Reading mutations in a minibinder against molybdopterin synthase

The target is the molybdopterin synthase catalytic subunit from Campylobacterales: MLKIIQGALDTRELLKAYQEEACAKNFGAFCVFVGIVRKEDNIQGLSFDIYEALLKTWFEKWHHKAKDLGVVLKMAHSLGDVLIGQSSFLCVSMGKNRKNALELYENFIEDFKHNAPIWKYDLIHNKRIYAKERSHPLKGSGLLA

The starting binder has 63 residues: MSSKFKYRTYIYRLADINSEEGKRQFDEVLDEMEEIMKDVAENGDDDSDDPGIYWVVPIWLYN

Co-folded model of the target and the binder:
Amino acid sequence: MLKIIQGALDTRELLKAYQEEACAKNFGAFCVFVGIVRKEDNIQGLSFDIYEALLKTWFEKWHHKAKDLGVVLKMAHSLGDVLIGQSSFLCVSMGKNRKNALELYENFIEDFKHNAPIWKYDLIHNKRIYAKERSHPLKGSGLLA
Amino acid sequence: MSSKFKYRTYIYRLADINSEEGKRQFDEVLDEMEEIMKDVAENGDDDSDDPGIYWVVPIWLYN
Repeated sequence: MLKIIQGALDTRELLKAYQEEACAKNFGAFCVFVGIVRKEDNIQGLSFDIYEALLKTWFEKWHHKAKDLGVVLKMAHSLGDVLIGQSSFLCVSMGKNRKNALELYENFIEDFKHNAPIWKYDLIHNKRIYAKERSHPLKGSGLLA
Repeated sequence: MSSKFKYRTYIYRLADINSEEGKRQFDEVLDEMEEIMKDVAENGDDDSDDPGIYWVVPIWLYN
């Protein structure tokens, strides 16, 4: 399940909901990755744009791979403004087989960081300022490869 | 070509996921994560290689 949420994530609420599913399925591994907007000089936070159709297609590929391994994959990402100290990204890889959950998790996170169609801006005085360094993809990123 | 990333990884070995102790331990880890979020908001230090984002990696292993 992919969720695109306006503003900051409620990380505790999301994780408690995912825990309920893991409990119902009696899972043995619950692997979490959380992104938090850190304090930096001269910014209030970050702001995010998402190409939603591409993100959904990208996530469904990973969701399908996870299902073939008996792994449940969850992701939430913020759209718009997220202030310093708030969470902008959450994913969970969970399953009965801890090796499969961990391997999928590591590969998914790597692909997210390089290929997800998500752009970051500085949030300064309530305005979004493009920061090439934040949105510049690493080597091997999908749209710029 | 592999990519390298650096995260603070927290591995928790917990009681059974459906036990009362396992559920209590899950809540303890959530409390620790919320303290990390507060620290990030106040101090801004991290060892992440992603500009503007501090990454937290809690891993719950049950059994």

The binder's second strand pairs with the target's backbone from G28 to R38, while its helix lies against the target helix bearing R12, L15 and K16. All structures and effects on binding here are computed, not measured. Each variant is made from the working design, the best so far, and its mutations carry forward only if it improves on that design.

1. Binder I17 touches target A22, C23 and N26, F26 rests on target L15, K16, Q19 and F30, and E34 pairs with target R12. If we make I17T/F26K/E34D, do we lose affinity? Result: Yes, predicted affinity falls. D34 keeps the salt bridge, but T17 touches only C23 and K26 lies against Q19 and C23. Lost hydrophobic packing is the likely cost.

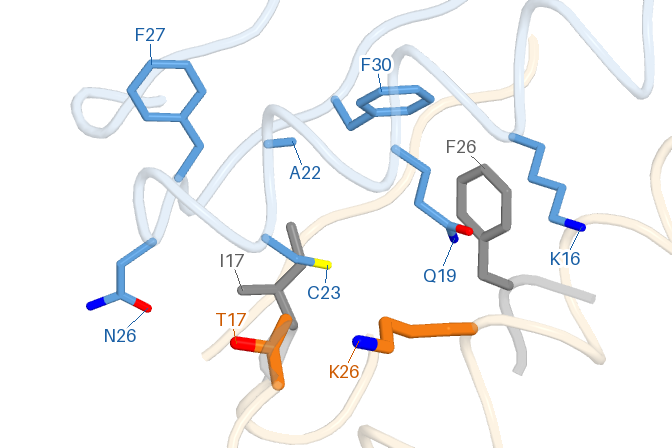
F26K and I17T, with old side chains gray and new ones orange, are shown near target Q19, C23 and F30 in blue. Throughout, dashed lines are the polar contacts of just the one model drawn; some don't hold up in repeat predictions, and the text doesn't count them.

2. Binder Y54 pairs its backbone with target I36, and V57 touches target F33 and Y105. Is binding enhanced by Y54L/V57L? Result: No, predicted binding is essentially unaltered. Both leucines preserve these contacts.

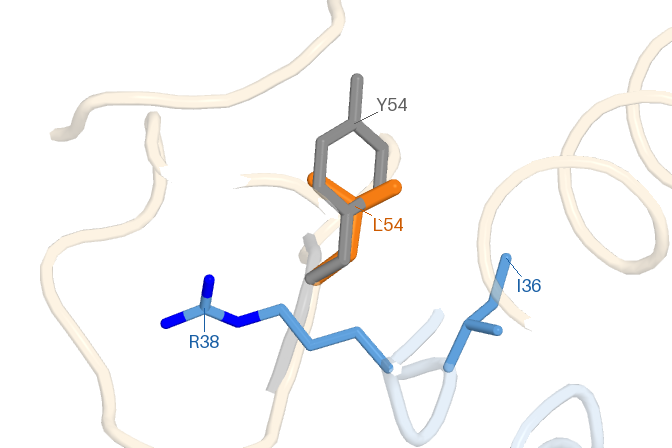
Y54L is shown beside target I36 and R38.

3. Binder W60 bonds to the backbone of target F30 and leans on F30 and V32. Is W60F a poorer binder than the working design? Result: No, it is predicted to be better, and carries forward. Phenylalanine keeps the same contacts, so its smaller ring may simply fit more easily.

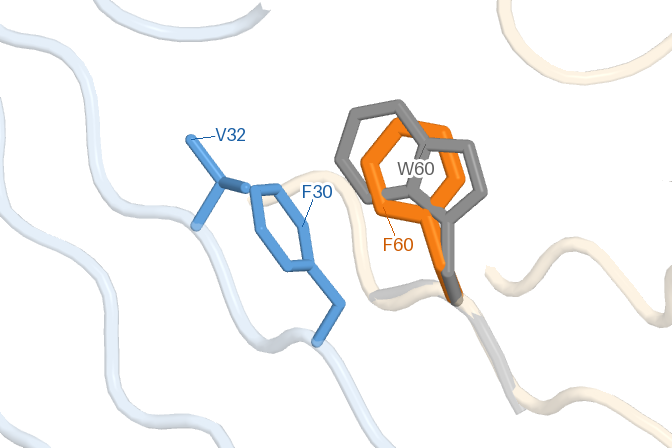
W60F is shown with target F30 and V32.

4. Binder D49 has no stable partner, while F60 covers target F30 and V32. Does D49L/F60T cost affinity? Result: Yes, modelled affinity falls. L49 stays unengaged, and T60 loses the backbone bond, only grazing target G28 and F30. Threonine is probably too small and polar here.

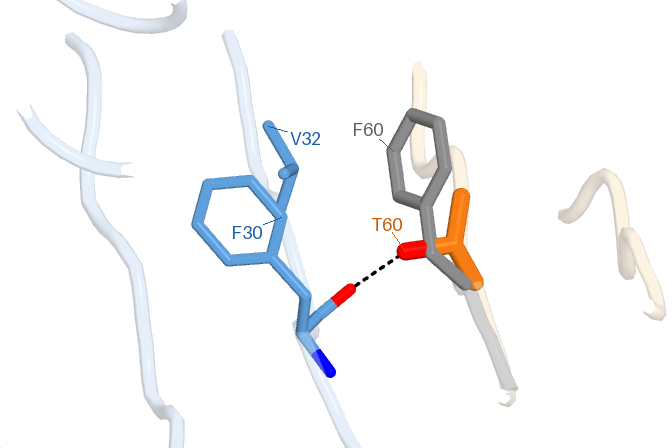
F60T is shown with target F30 and V32.

5. Binder I17, in a loop, nestles against target A22, C23, N26 and F27. Is binding enhanced by I17P? Result: No, predicted binding is diminished. Proline reaches only C23, suggesting that isoleucine's broader packing matters.

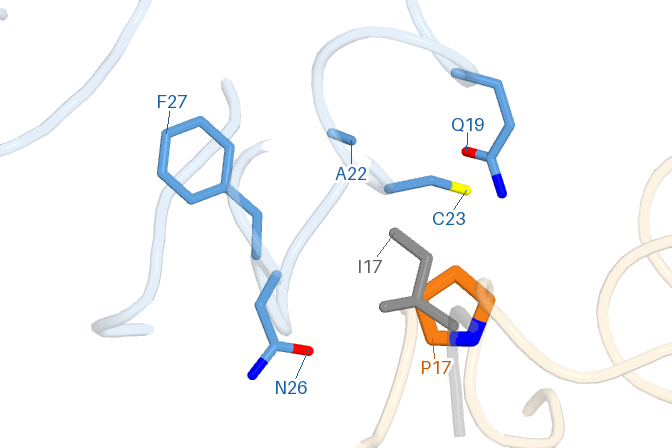
I17P is shown near target A22, C23, N26 and F27.

6. Binder G52 hydrogen-bonds through its backbone to target R38 and E40, and P58 pairs with target V32. Is G52Q/P58L a poorer binder? Result: No, it is computed to be better and becomes the working design. Q52 keeps the R38 bond, touches target L46 and R134, and bonds to K120. L58 holds V32 as before, and leucine generally suits a strand better than proline. Either mutation could be responsible.

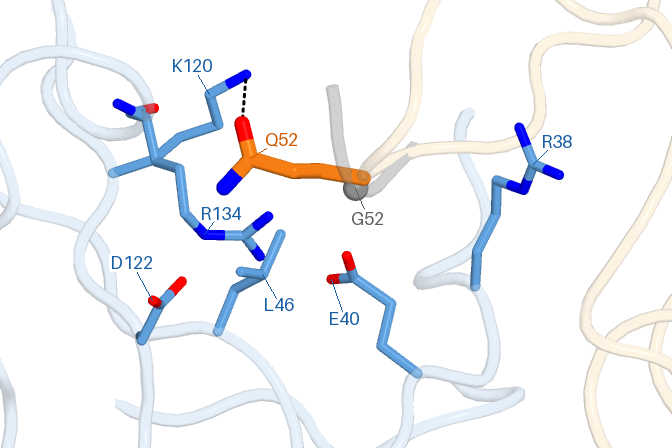
G52Q is shown among target R38, L46, K120 and R134.

7. Binder D27 forms a salt bridge with target K16, D46 grazes target R38, and F60 covers target F30 and V32. If we make D27N/D46F/F60W, do we lose affinity? Result: Yes, predicted affinity falls sharply. The salt bridge disappears, neither F46 nor W60 finds a lasting contact, and binder Q52 loses its backbone bond to R38. Tryptophan was already less favored at 60, but the others may add to the damage.

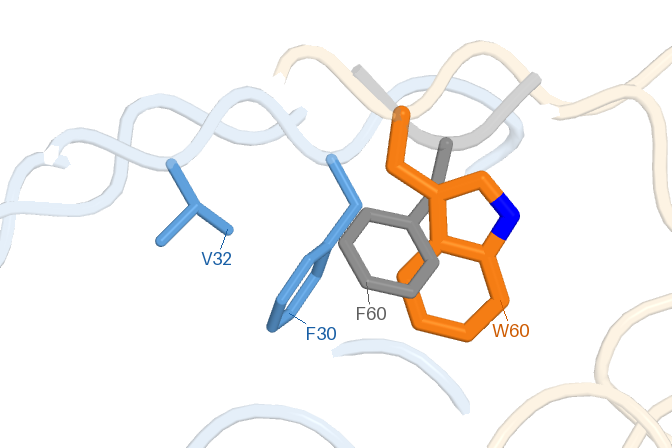
F60W is shown with target F30 and V32.

8. Binder L58 meets target V32 through both backbone and side chain. Is binding enhanced by L58K? Result: No, modelled binding is essentially unaltered. Lysine gives up the packing but retains the backbone bond, which may be the more important contact.

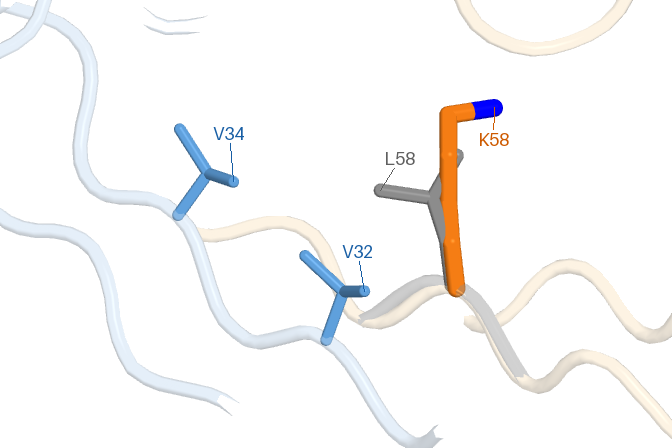
L58K is shown beside target V32 and V34.

9. Binder Q52 reaches target L46, K120 and R134, Y54 lies on target I36 and R38, and F60 on target F30 and V32. Is Q52G/Y54S/F60I a poorer binder? Result: No, it is predicted to be better, and all three mutations are kept. Their backbone bonds persist, though of their packing only I60 against F30 remains. Binder A41 and E42 gain a backbone bond and a salt bridge, respectively, with target K39. These may help, but no single mutation can be credited.

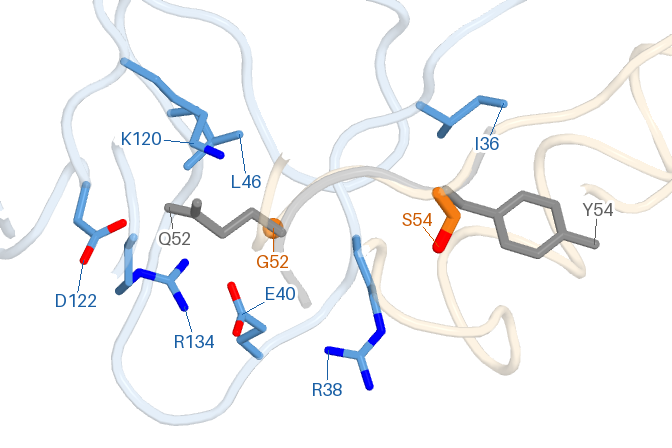
Q52G and Y54S are shown near target I36, R38, L46 and K120.

10. Binder I60 pairs with and rests on target F30. Does I60Y cost affinity? Result: No, predicted affinity is kept. Tyrosine makes the same contacts, so a single ring seems as acceptable as isoleucine.

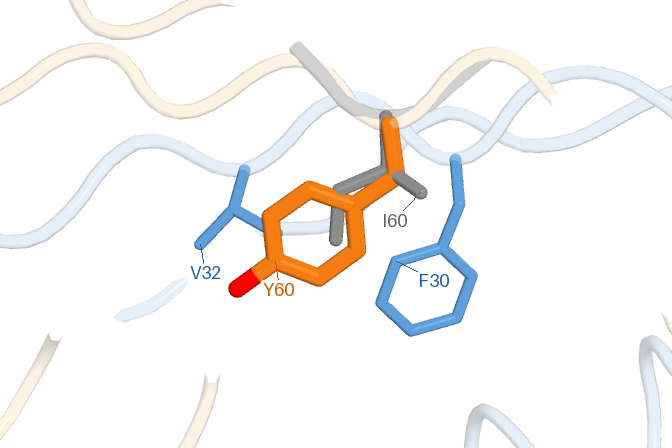
I60Y is shown with target F30 and V32.

11. Binder D49 only brushes target H136. Is binding enhanced by D49T? Result: No, computed binding hardly changes. T49 has no lasting partner, consistent with a peripheral loop position.

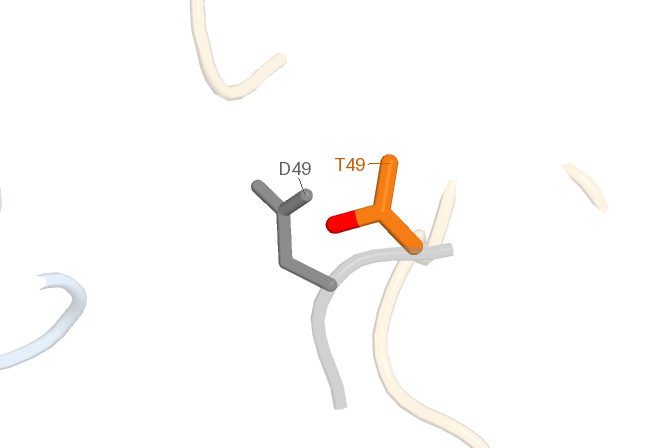
D49T is shown with the old binder overlaid on the new pose and no target residue close enough to draw.

12. Binder V57 sits against target F33. Is V57L a poorer binder? Result: No, it is predicted to be equivalent. Leucine also reaches target Y105 without evident benefit, echoing variant 2.

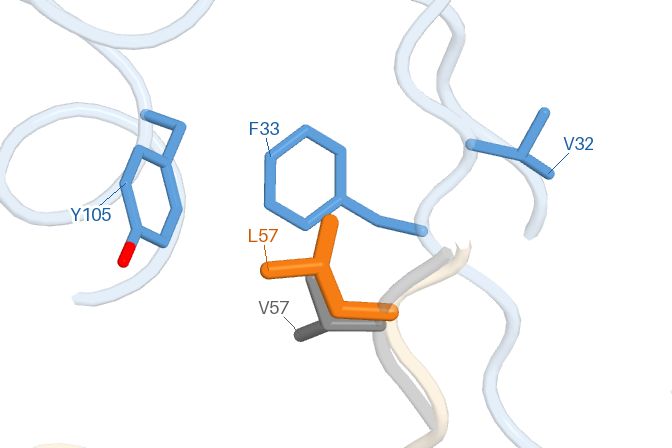
V57L is shown near target V32, F33 and Y105.

13. Binder D16 and D45 skim target N26 and R38, respectively, while W55 spans target F33, V34, G35, F89, F112 and K113. If we make D16E/D45P/W55Y, do we lose affinity? Result: No, modelled affinity holds. E16 is unengaged, P45 still skims R38, and Y55 touches only F33 and G35. The contacts do not explain why this loss of packing is tolerated.

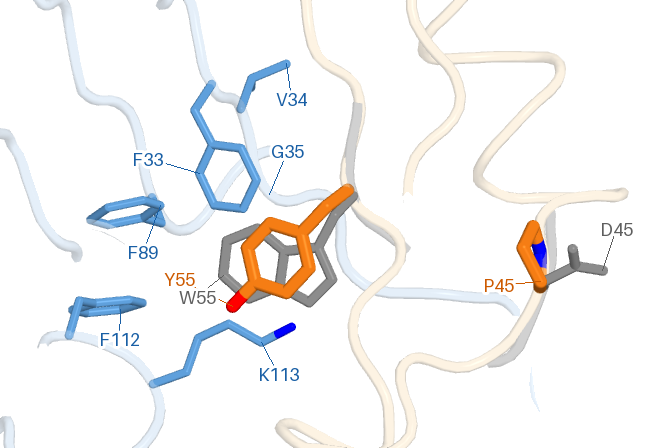
W55Y and D45P are shown with target F33, G35, F89 and F112.

14. Binder F5 touches target Y105 and E106, and D47 forms a salt bridge with target K113. Is binding enhanced by F5R/D47E? Result: No, predicted binding is much the same. E47 loses the bridge and R5 lies against the like-charged K113, so the original loop contacts appear dispensable.

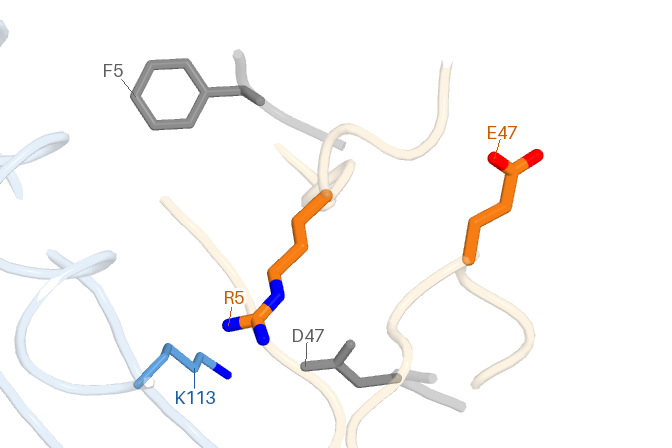
F5R and D47E are shown with target K113, the old binder overlaid on the new pose.

15. Binder D46 touches target R38 near the like-charged E40, and I59 touches target L102. Is D46Q/I59V a poorer binder? Result: No, it is computed to be equivalent. Q46 removes the charge but makes only glancing contacts, while valine still reaches L102, which apparently suffices.

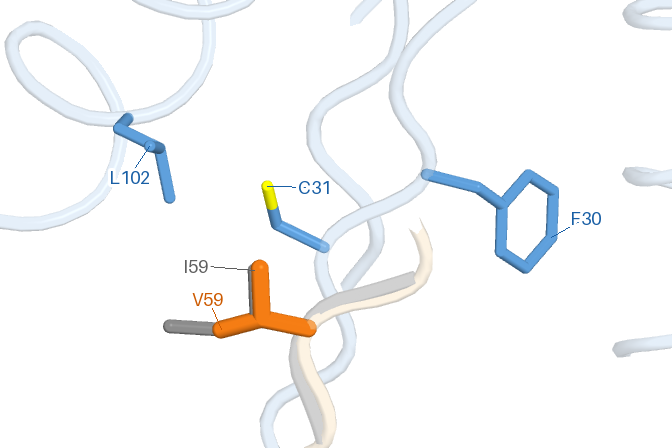
I59V is shown near target F30, C31 and L102.

16. Binder I17 touches target A22, C23 and N26, D50 forms salt bridges with target K113 and K120, and V56 pairs with target V34. Does I17W/D50W/V56W cost affinity? Result: Yes, predicted affinity falls. W50 trades the bridges for packing against target F112, K113, I118 and K120, and W56 adds contact with V34. W17 loses A22, and binder N18 lets go of C23. The added bulk probably cannot repay the lost polar bonds.

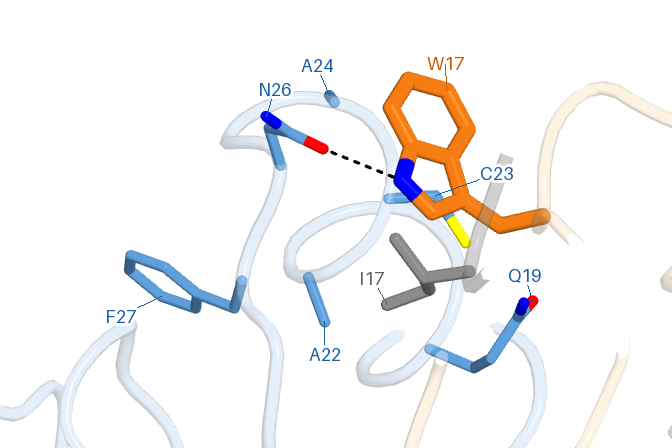
I17W is shown near target A22, C23 and N26.

17. Binder D31 forms a salt bridge with target R12. Is binding enhanced by D31N? Result: No, predicted binding is essentially unaltered. Asparagine hydrogen-bonds to R12 instead, perhaps enough while binder E34 still supplies a negative charge.

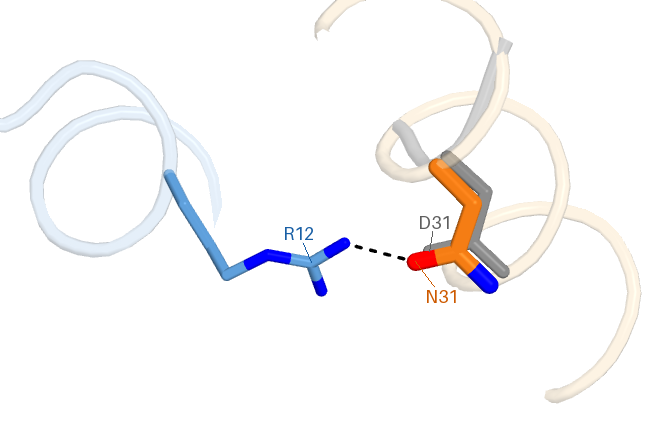
D31N is shown beside target R12.

18. Binder L30 touches target R12, L15 and K16, P51 bonds to target K120 and rests on R134, and S54 pairs with target I36. Is L30M/P51G/S54Y a poorer binder? Result: Yes, it is predicted to be poorer. M30 loses K16, G51 swaps packing on R134 for a backbone hydrogen bond, and Y54 again covers target I36 and R38. The bonds to target K39 that arrived in variant 9 vanish, a plausible cause that cannot be pinned on one mutation.

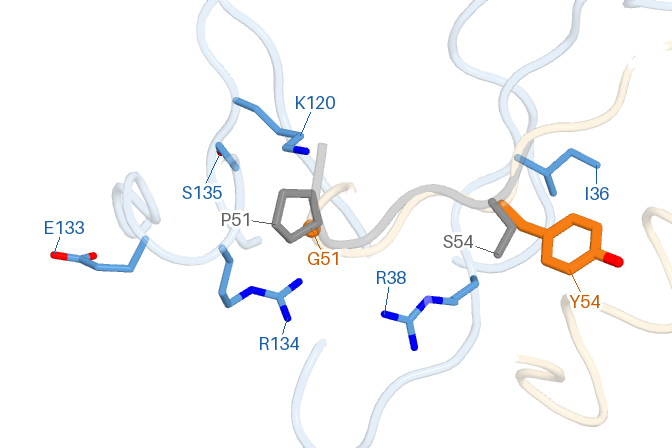
P51G and S54Y are shown near target I36, R38, K120 and R134.

The best design is variant 9, which carries Y54S/P58L/W60I relative to the start and is predicted to bind far better, with a confidently modelled interface: MSSKFKYRTYIYRLADINSEEGKRQFDEVLDEMEEIMKDVAENGDDDSDDPGISWVVLIILYN

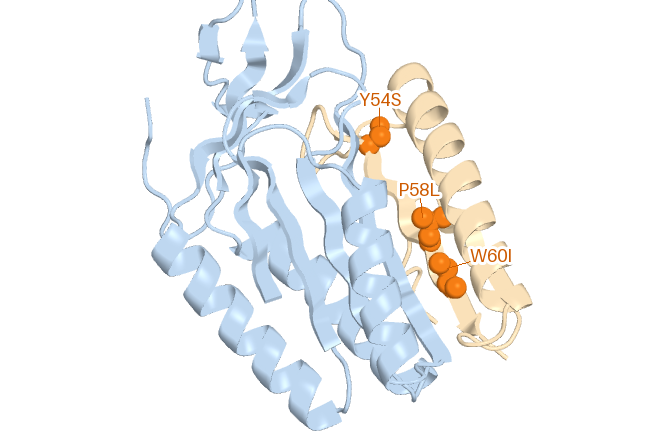
The final complex shows the target in pale blue and the binder in pale orange, with side chains changed from the start as orange spheres.

The predictions favor a binder that pairs its backbone along target G28 to R38, using positions 52, 54, 56, 58, 60 and 62. Position 60 prefers a medium-sized, largely hydrophobic side chain against target F30: isoleucine, phenylalanine or tyrosine. Serine at 54 and leucine at 58 belong to the best combination, though neither is shown to help alone, and lysine also serves at 58. On the strand's other face, an aromatic residue at 55 and aliphatic ones at 57 and 59 cover target F33 and L102.

Around this strand, the favored design keeps I17 against target A22, C23 and N26, hydrophobic F26 and L30 on the target helix, and acidic residues facing target R12, K16, K39, K113 and K120. Binder loop positions 5, 47 and 49 appear tolerant. The predictions argue against proline at 17 and tryptophan at 60 and, less certainly because other mutations came with them, against threonine at 60, lysine at 26 and giving up the salt bridges at 27 and 50.